# Fitting a minibinder to a lipocalin-like protein from Pedobacter

This site on a lipocalin-like domain-containing protein from Pedobacter mixes hydrophobic side chains with acidic ones, along strands and their neighboring loops. A binder must cover the greasy surface without leaving charges or backbone groups stripped of water and unpaired.

Target sequence: MLKTRLNIFLTIFFLWTLSSCHPLGCSWDFGYTQLKVEPNESKLIGIYILSEKSKSYLKDHGLNPEICILKLNADKSFNLENVPSSISNDDLKGSDGTQNKYGTWSVSCDKSYDCMIELQGTCVVPLCEKDDRISIPITIGDGDECNGIVFEKR

Starting minibinder, 71 residues: SMIRYRVSRLTKDQAERLEKLFRSMGIEASIEEKDGSYILYLRLPKERRKEVIFIIYGIVRGTIWLKEEEE

In silico complex, binder last:
């Protein structure tokens, strides 16, 4: 008796979650914590490579993740090399290819919104860390699609 | 010393909320729908740029696709 009513309730609840289940927390950026205090510039300067999950994402879309990198340089310039061309569209297709982008980088921190990094001409993103590694998550396409890549400092 | 921002790849809800919020703050704001996504255009004093970027982050909570445009 109670088991039957519980099963119906769980079934209805489960169906409701399927109907409304766009991922509320995206798996590609799980476990990254936004910085609250601007880190020393020496911690930011260097080469960043894709997280393992981001490499899998690129492979699944026919792209080569091993050559996709971000460099933050001491002169405040940045290079994005072989990044998905999807900057202008919502998905990664094997025929879309890659592009290079460059400009200047800067960090700004606010007590209410924490730290962000600007890649001038490209985007402004939260400046994060995971396991003491600086990490730069970049959403690809529409944020509702829960697609993105994370650059982790090597 | 006014600057123009173009913020792309917004959802309808994000764009409409930001447009209303910025207008209530005395910041020139308009939106344009393009291919199912939304673009927010802002015109603001240069000294307010950091405030504006962080307000956008408060609603977007992710990548902000922002460009500064020439007048």

Every structure here is computed, and every statement about binding rests on a prediction for the interface, with nothing measured.

Initially, the binder's second helix lays Phe54 and Tyr57 against target Tyr113 and Met116, while Ile64 in its fourth strand hydrogen-bonds, backbone to backbone, with target Val124. Each mutant is compared with the parent sequence, the best design so far. Replacements are always in the binder and come in pairs, so their individual effects are inferred.

## Trp65His and Lys67Glu

Problem: What do Trp65His and Lys67Glu do in the fourth strand?

Solution: Predicted binding is about unchanged, and the parent stays. Trp65 packs against target Ile87, Cys123, Ile138 and Thr139, whereas histidine hydrogen-bonds to the backbone of Ile87 and Thr139. Position 67 remains peripheral. Polar bonds may offset lost packing, or the replacements may offset each other.

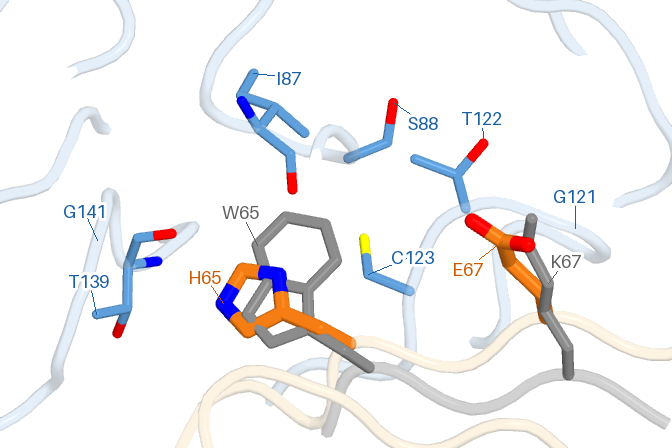
Trp65His and Lys67Glu near target Ile87, Gly121 and Thr139, with old side chains gray, new ones orange and target residues blue. Each close-up shows one of several predicted models, with close polar atoms joined by dashes; the discussion ignores those that don't recur across predictions.

## Tyr5Leu and Lys67Glu

Problem: How does Tyr5Leu, in the first strand, fare with Lys67Glu?

Solution: The predicted gain is large, and this mutant becomes the parent. Neither residue at position 5 holds a target contact, Glu67 gives up lysine's slight touch on target Gly121, and binder Glu68 approaches the like-charged target Glu118. These contacts do not explain the gain.

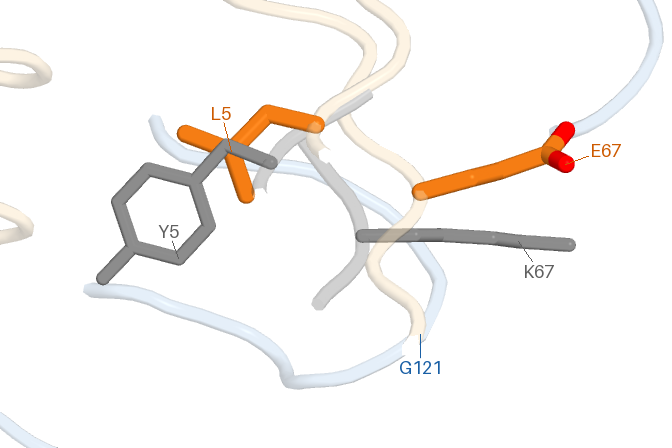
Lys67Glu and Tyr5Leu, with target Gly121.

## Arg9Ser and Gly58Lys

Problem: What follows from Arg9Ser in a loop and Gly58Lys in the second helix?

Solution: The mutant is predicted to bind more weakly and is dropped. Arg9 hydrogen-bonds to the backbone of target Ser86, while the short serine only grazes nearby loops. Lys58 finds no lasting partner, and binder Phe54 loses target Cys109. Arginine's reach may matter here.

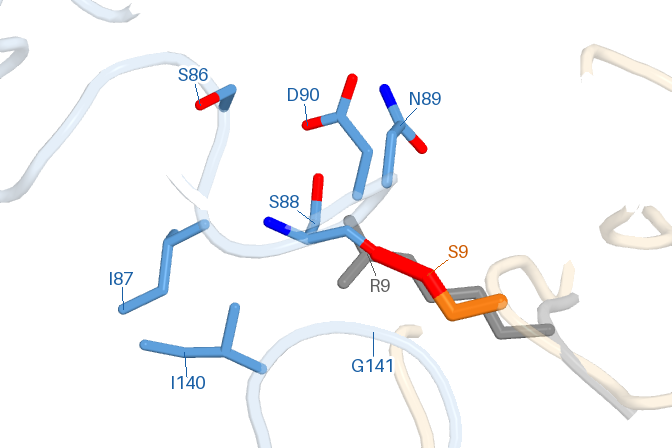
Arg9Ser near target Ser86, Asn89 and Gly141.

## Tyr57Arg and Ile64Val

Problem: What happens with Tyr57Arg in the second helix and Ile64Val in the fourth strand?

Solution: A large predicted loss rules the pair out. In the parent, Tyr57 hydrogen-bonds to target Gln34 and rests on Tyr113, Met116 and Pro126, while Ile64 lies against target Val124. The mutant cannot be placed reliably. Putting a charge on that largely hydrophobic patch and trimming the isoleucine could both contribute.

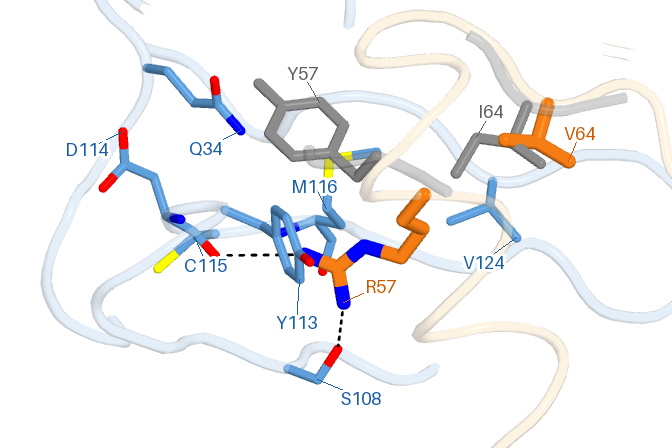
Tyr57Arg and Ile64Val near target Gln34, Tyr113, Met116 and Val124.

## Lys50Leu and Phe54Tyr

Problem: How does the second helix respond to Lys50Leu and Phe54Tyr?

Solution: Predicted binding holds level, so the parent is kept. Tyr54 preserves most of phenylalanine's packing, including target Tyr113 and Met116, and adds hydrogen bonds along target Ser108 to Asp110. Leu50, like lysine, only brushes the target. The new bonds may merely repay the cost of taking a hydroxyl out of water.

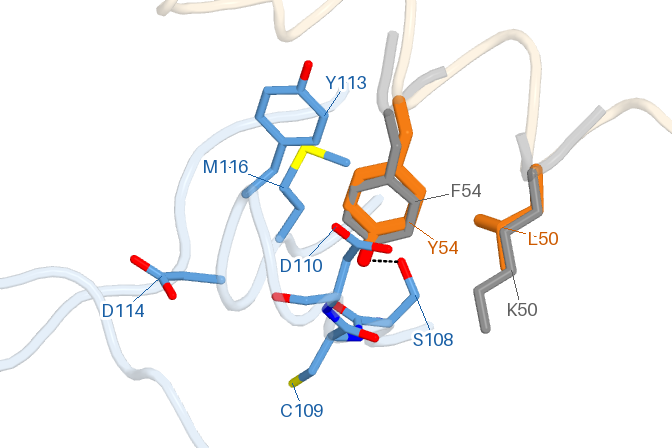
Phe54Tyr and Lys50Leu near target Ser108, Asp110, Tyr113 and Met116.

## Arg6Asn and Arg61Gln

Problem: What comes of Arg6Asn in the first strand and Arg61Gln in a loop?

Solution: Weaker binding is predicted, and neither is retained. Position 6 has no steady partner either way. Gln61 settles against target Cys21, which arginine only skims, but binder Arg9 and Thr63 lose hydrogen bonds to target Ser86 and Thr139, respectively. Removing positive charge may also hurt near an acidic site.

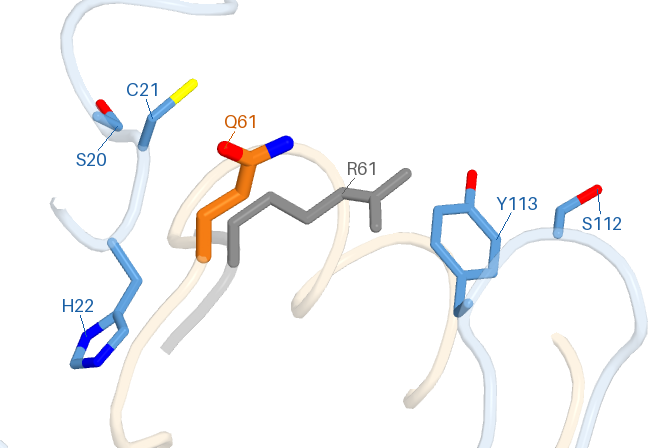
Arg61Gln near target Cys21 and Tyr113.

## Ile64Trp and Leu66Tyr

Problem: What is the effect of Ile64Trp and Leu66Tyr in the fourth strand?

Solution: The mutant is predicted to bind far more weakly and is discarded. The parent's Ile64 pairs with target Val124, and Leu66 lightly touches the same strand. With both enlarged, no dependable complex emerges. Bulky rings may keep the backbones too far apart to hydrogen-bond.

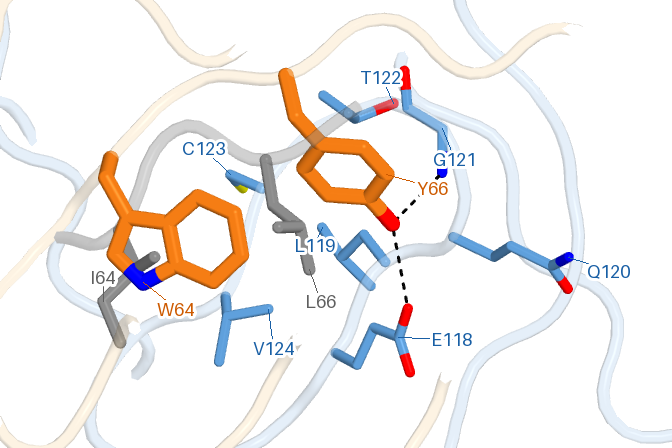
Leu66Tyr and Ile64Trp beside target Glu118 through Val124.

## Lys34Met and Phe54Met

Problem: How do Lys34Met in the second strand and Phe54Met in the second helix fare?

Solution: They bring a large predicted loss, and the parent stands. Binder position 34 has no stable contact before or after. Met54 still reaches target Asp110, Tyr113 and Met116 but lets go of Ser108 and Cys109. Since tyrosine is tolerated here, a broad, flat ring probably matters more than hydrophobicity alone.

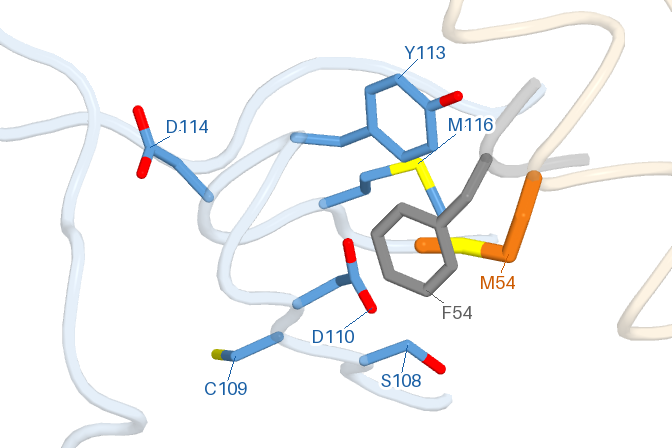
Phe54Met near target Ser108, Cys109, Tyr113 and Met116.

## Phe54Tyr and Ile64Trp

Problem: What happens when Phe54Tyr accompanies Ile64Trp?

Solution: Predicted binding falls sharply, and the mutant is set aside. No trustworthy arrangement replaces the parent's packing of Phe54 on target Met116 and Ile64 on target Val124. Tyr54 is tolerated alongside Leu50, while both Trp64 mutants show large predicted losses, so suspicion falls on tryptophan.

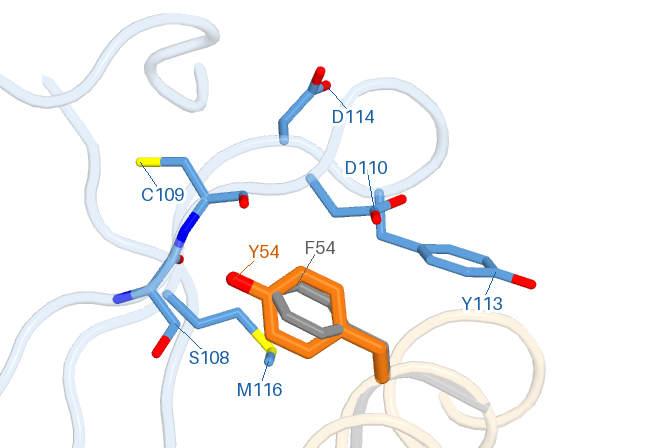
Phe54Tyr, laid onto the earlier design's pose, near target Ser108, Tyr113 and Met116.

## Gly62Met and Trp65Glu

Problem: What do Gly62Met in a loop and Trp65Glu in the fourth strand do?

Solution: Much weaker binding is predicted, leaving the parent in place. Gly62 lies close to target Val124 and Pro126, and Trp65 covers target Ile87, Cys123 and Ile138. The mutant's position is uncertain. Methionine may crowd the loop, and a carboxylate is a poor match for that greasy surface.

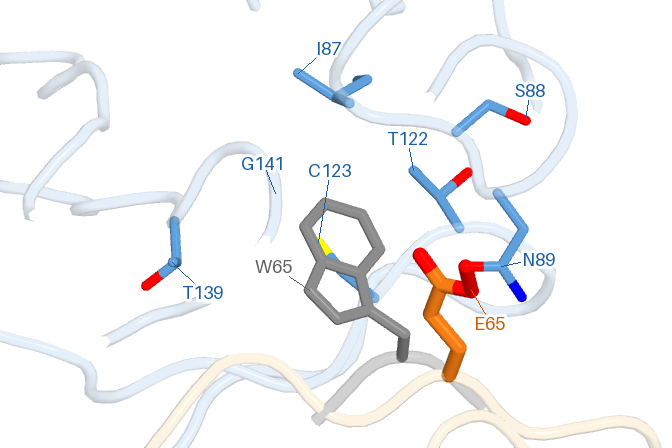
Trp65Glu near target Ile87, Cys123 and Thr139.

## Gly62Glu and Trp65Gln

Problem: How do Gly62Glu and Trp65Gln perform at the same positions?

Solution: This too is a large predicted loss and is not kept. Again the binder has no convincing placement. Glutamine is neutral, so charge at position 65 cannot explain both results. Losing tryptophan's packing on target Ile87 and Cys123, or glycine's compactness and backbone freedom, could.

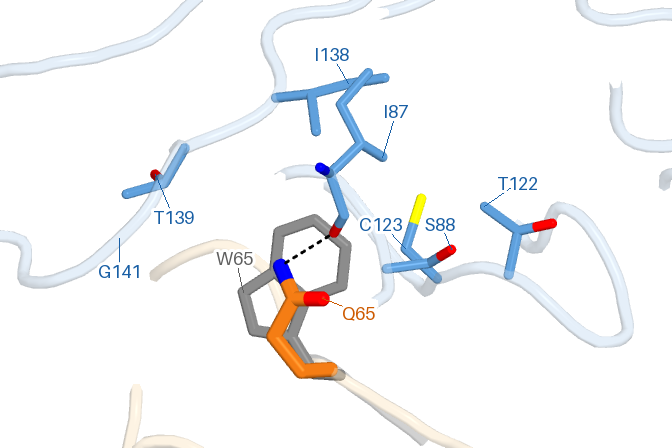
Trp65Gln near target Ile87, Cys123 and Ile138.

## Tyr57Glu and Ile64Leu

Problem: What results from Tyr57Glu with Ile64Leu?

Solution: The pair is predicted to bind far more weakly and is passed over. Glu57 keeps target Met116 and Pro126 but loses Tyr113 and the hydrogen bond to Gln34. Leu64 preserves the backbone pairing and packing with target Val124. The missing ring is the visible change, though leucine may carry its own cost.

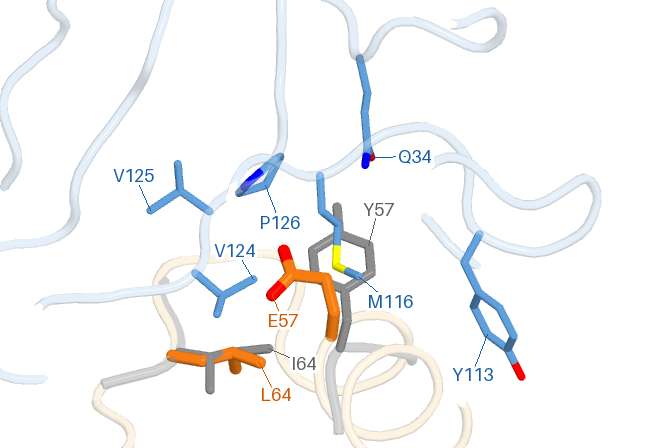
Tyr57Glu and Ile64Leu near target Gln34, Tyr113, Met116 and Val124.

## Thr11Lys and Glu70Pro

Problem: What do the loop replacements Thr11Lys and Glu70Pro bring?

Solution: The mutant is predicted to bind more tightly and becomes the parent. Thr11 only grazes target Asp144, whereas lysine forms a salt bridge with it and packs against Asp142. Position 70 has no steady contact in either form. Binder Leu66 gains packing on target Val124, though Arg9 and Thr63 each give up a hydrogen bond. Charge pairing is a plausible cause, but Pro70, which removes an acid, may share the credit.

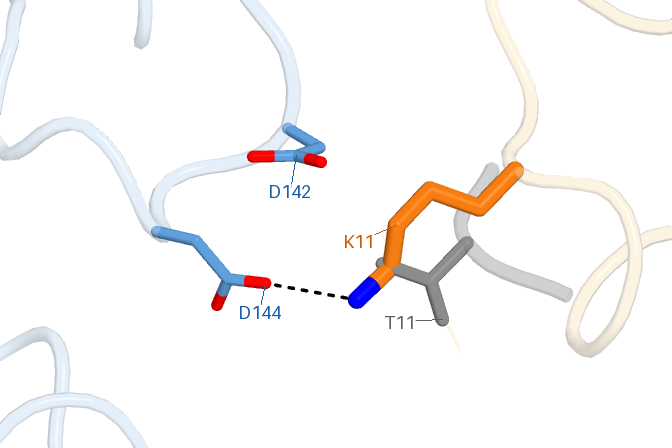
Thr11Lys with target Asp142 and Asp144.

## Arg61Ser and Ile64Leu

Problem: How does the new parent take Arg61Ser and Ile64Leu?

Solution: The predicted loss is large, so neither carries forward. Ser61 loses a faint contact with target Tyr113, and binder Arg9 loses its bond to the target's Ser88 backbone. Leu64 again holds target Val124. These small changes hardly explain the drop, although leucine lacks the beta branching that suits isoleucine to strands.

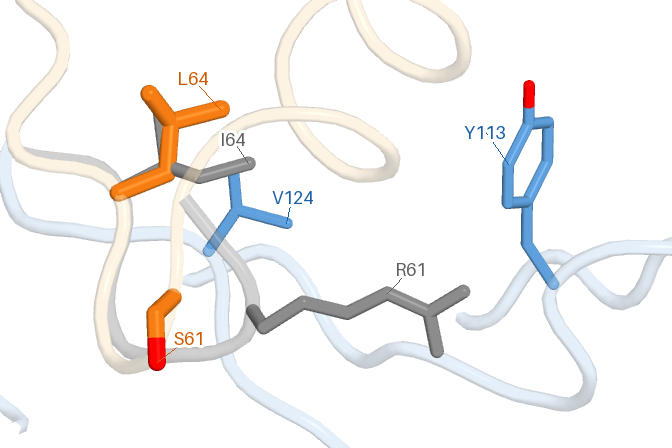
Ile64Leu and Arg61Ser with target Val124 and Tyr113.

## Arg61Gly and Trp65His

Problem: What happens when Arg61Gly joins Trp65His?

Solution: A predicted loss leaves the parent unchanged. Gly61 has no lasting contact, and His65 only skirts the patch around target Ile87 that tryptophan covers. Target Asp90 trades its salt bridge with binder Arg9 for bonds with Arg6 and Ser8. Histidine is tolerated in the earlier pairing, so the loss may also reflect removing Arg61.

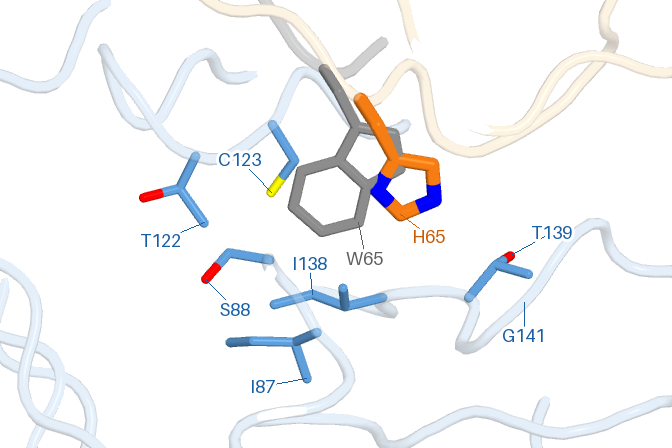
Trp65His near target Ile87, Cys123 and Ile138.

## Gly58Glu and Trp65His

Problem: And what of Gly58Glu with Trp65His?

Solution: Binding is predicted to be much weaker, and the mutant is dropped. Glu58 gains a hydrogen bond and packing with target Tyr113, and His65 bonds to the target's Ile87 backbone. However, tryptophan's packing disappears, as does binder Arg9's salt bridge to target Asp90. The new bonds apparently cannot compensate, and an added acid may be unwelcome.

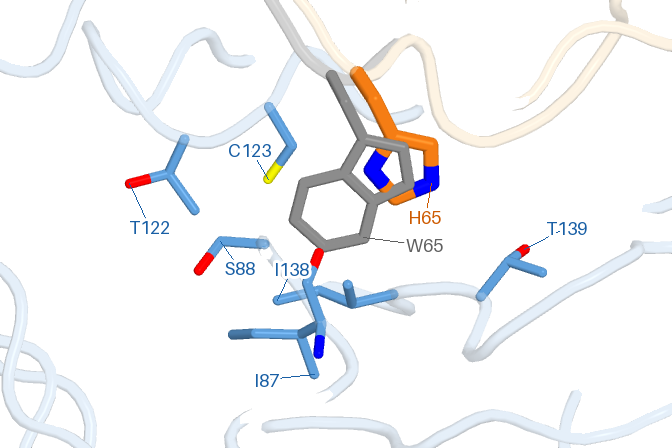
Trp65His near target Ile87, Thr122 and Thr139.

## Trp65Tyr and Glu69Val

Problem: How do Trp65Tyr and Glu69Val fare in the fourth strand?

Solution: The parent stays, as the mutant is predicted to bind more weakly. Tyr65 hydrogen-bonds to the backbone of target Thr139 without reproducing tryptophan's packing, and binder Ile53 slips off target Val124. Position 69 has no steady partner either way. A smaller ring seems to cover this patch less well.

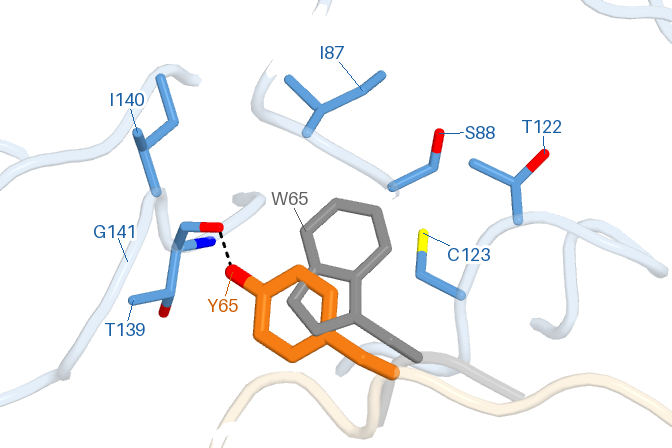
Trp65Tyr near target Ile87, Cys123 and Thr139.

## Arg9Ile and Tyr57Asn

Problem: What follows from Arg9Ile and Tyr57Asn?

Solution: A large predicted loss keeps both out. Ile9 forfeits arginine's salt bridge to target Asp90 and its contacts with Ser88 and Asn89. Asn57 retains target Met116 but loses Gln34, Tyr113 and Pro126. Either replacement could account for the drop.

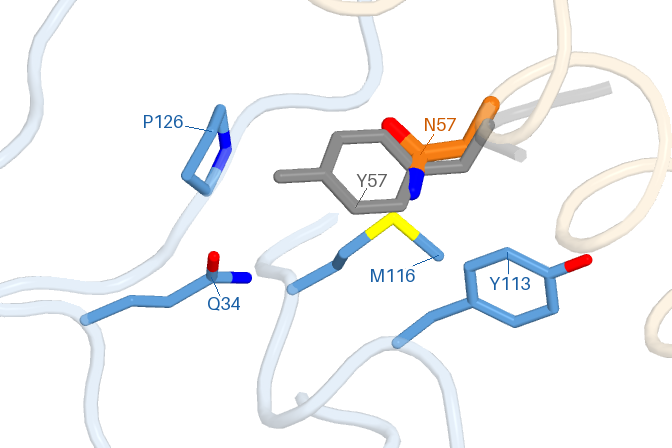
Tyr57Asn near target Gln34, Tyr113, Met116 and Pro126.

## What this target wants from a binder

The best design carries Tyr5Leu, Thr11Lys, Lys67Glu and Glu70Pro. It has a confidently modelled interface and is predicted to bind far more tightly than the starting design.

Final sequence: SMIRLRVSRLKKDQAERLEKLFRSMGIEASIEEKDGSYILYLRLPKERRKEVIFIIYGIVRGTIWLEEEPE

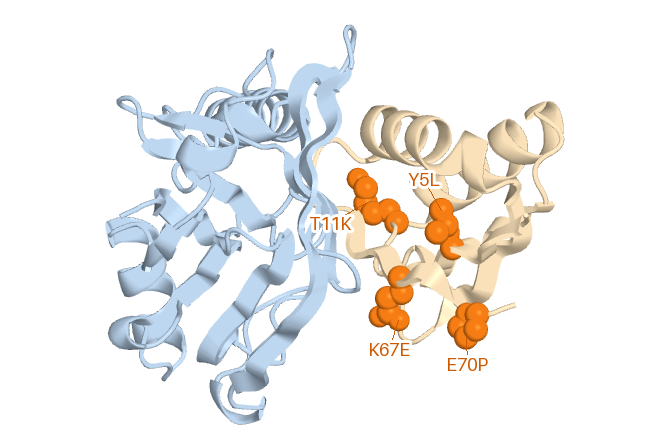
The final complex, with the target pale blue, the binder pale orange and side chains that differ from the start as orange spheres.

The predictions favor an aromatic core: phenylalanine or tyrosine at binder position 54 and tyrosine at 57 over target Tyr113 and Met116, with tryptophan at 65 over target Ile87, Cys123 and Ile138. They favor isoleucine at 64, pairing with target Val124 and supported by binder Ile53, Thr63 and Leu66. Around this core, long basic side chains meet the target's acids: Arg9 with Asp90, Lys11 with Asp144 and Arg49 with Glu118, although Arg49 is never varied.

With the caution that every replacement has a partner, the predictions argue against removing the rings at 54 and 57, resizing or reshaping Ile64, shrinking Trp65, replacing Gly58 or Gly62, and giving up Arg9 or Arg61. Extra hydrogen bonds alone bring no reliable predicted gain, especially where they displace hydrophobic packing.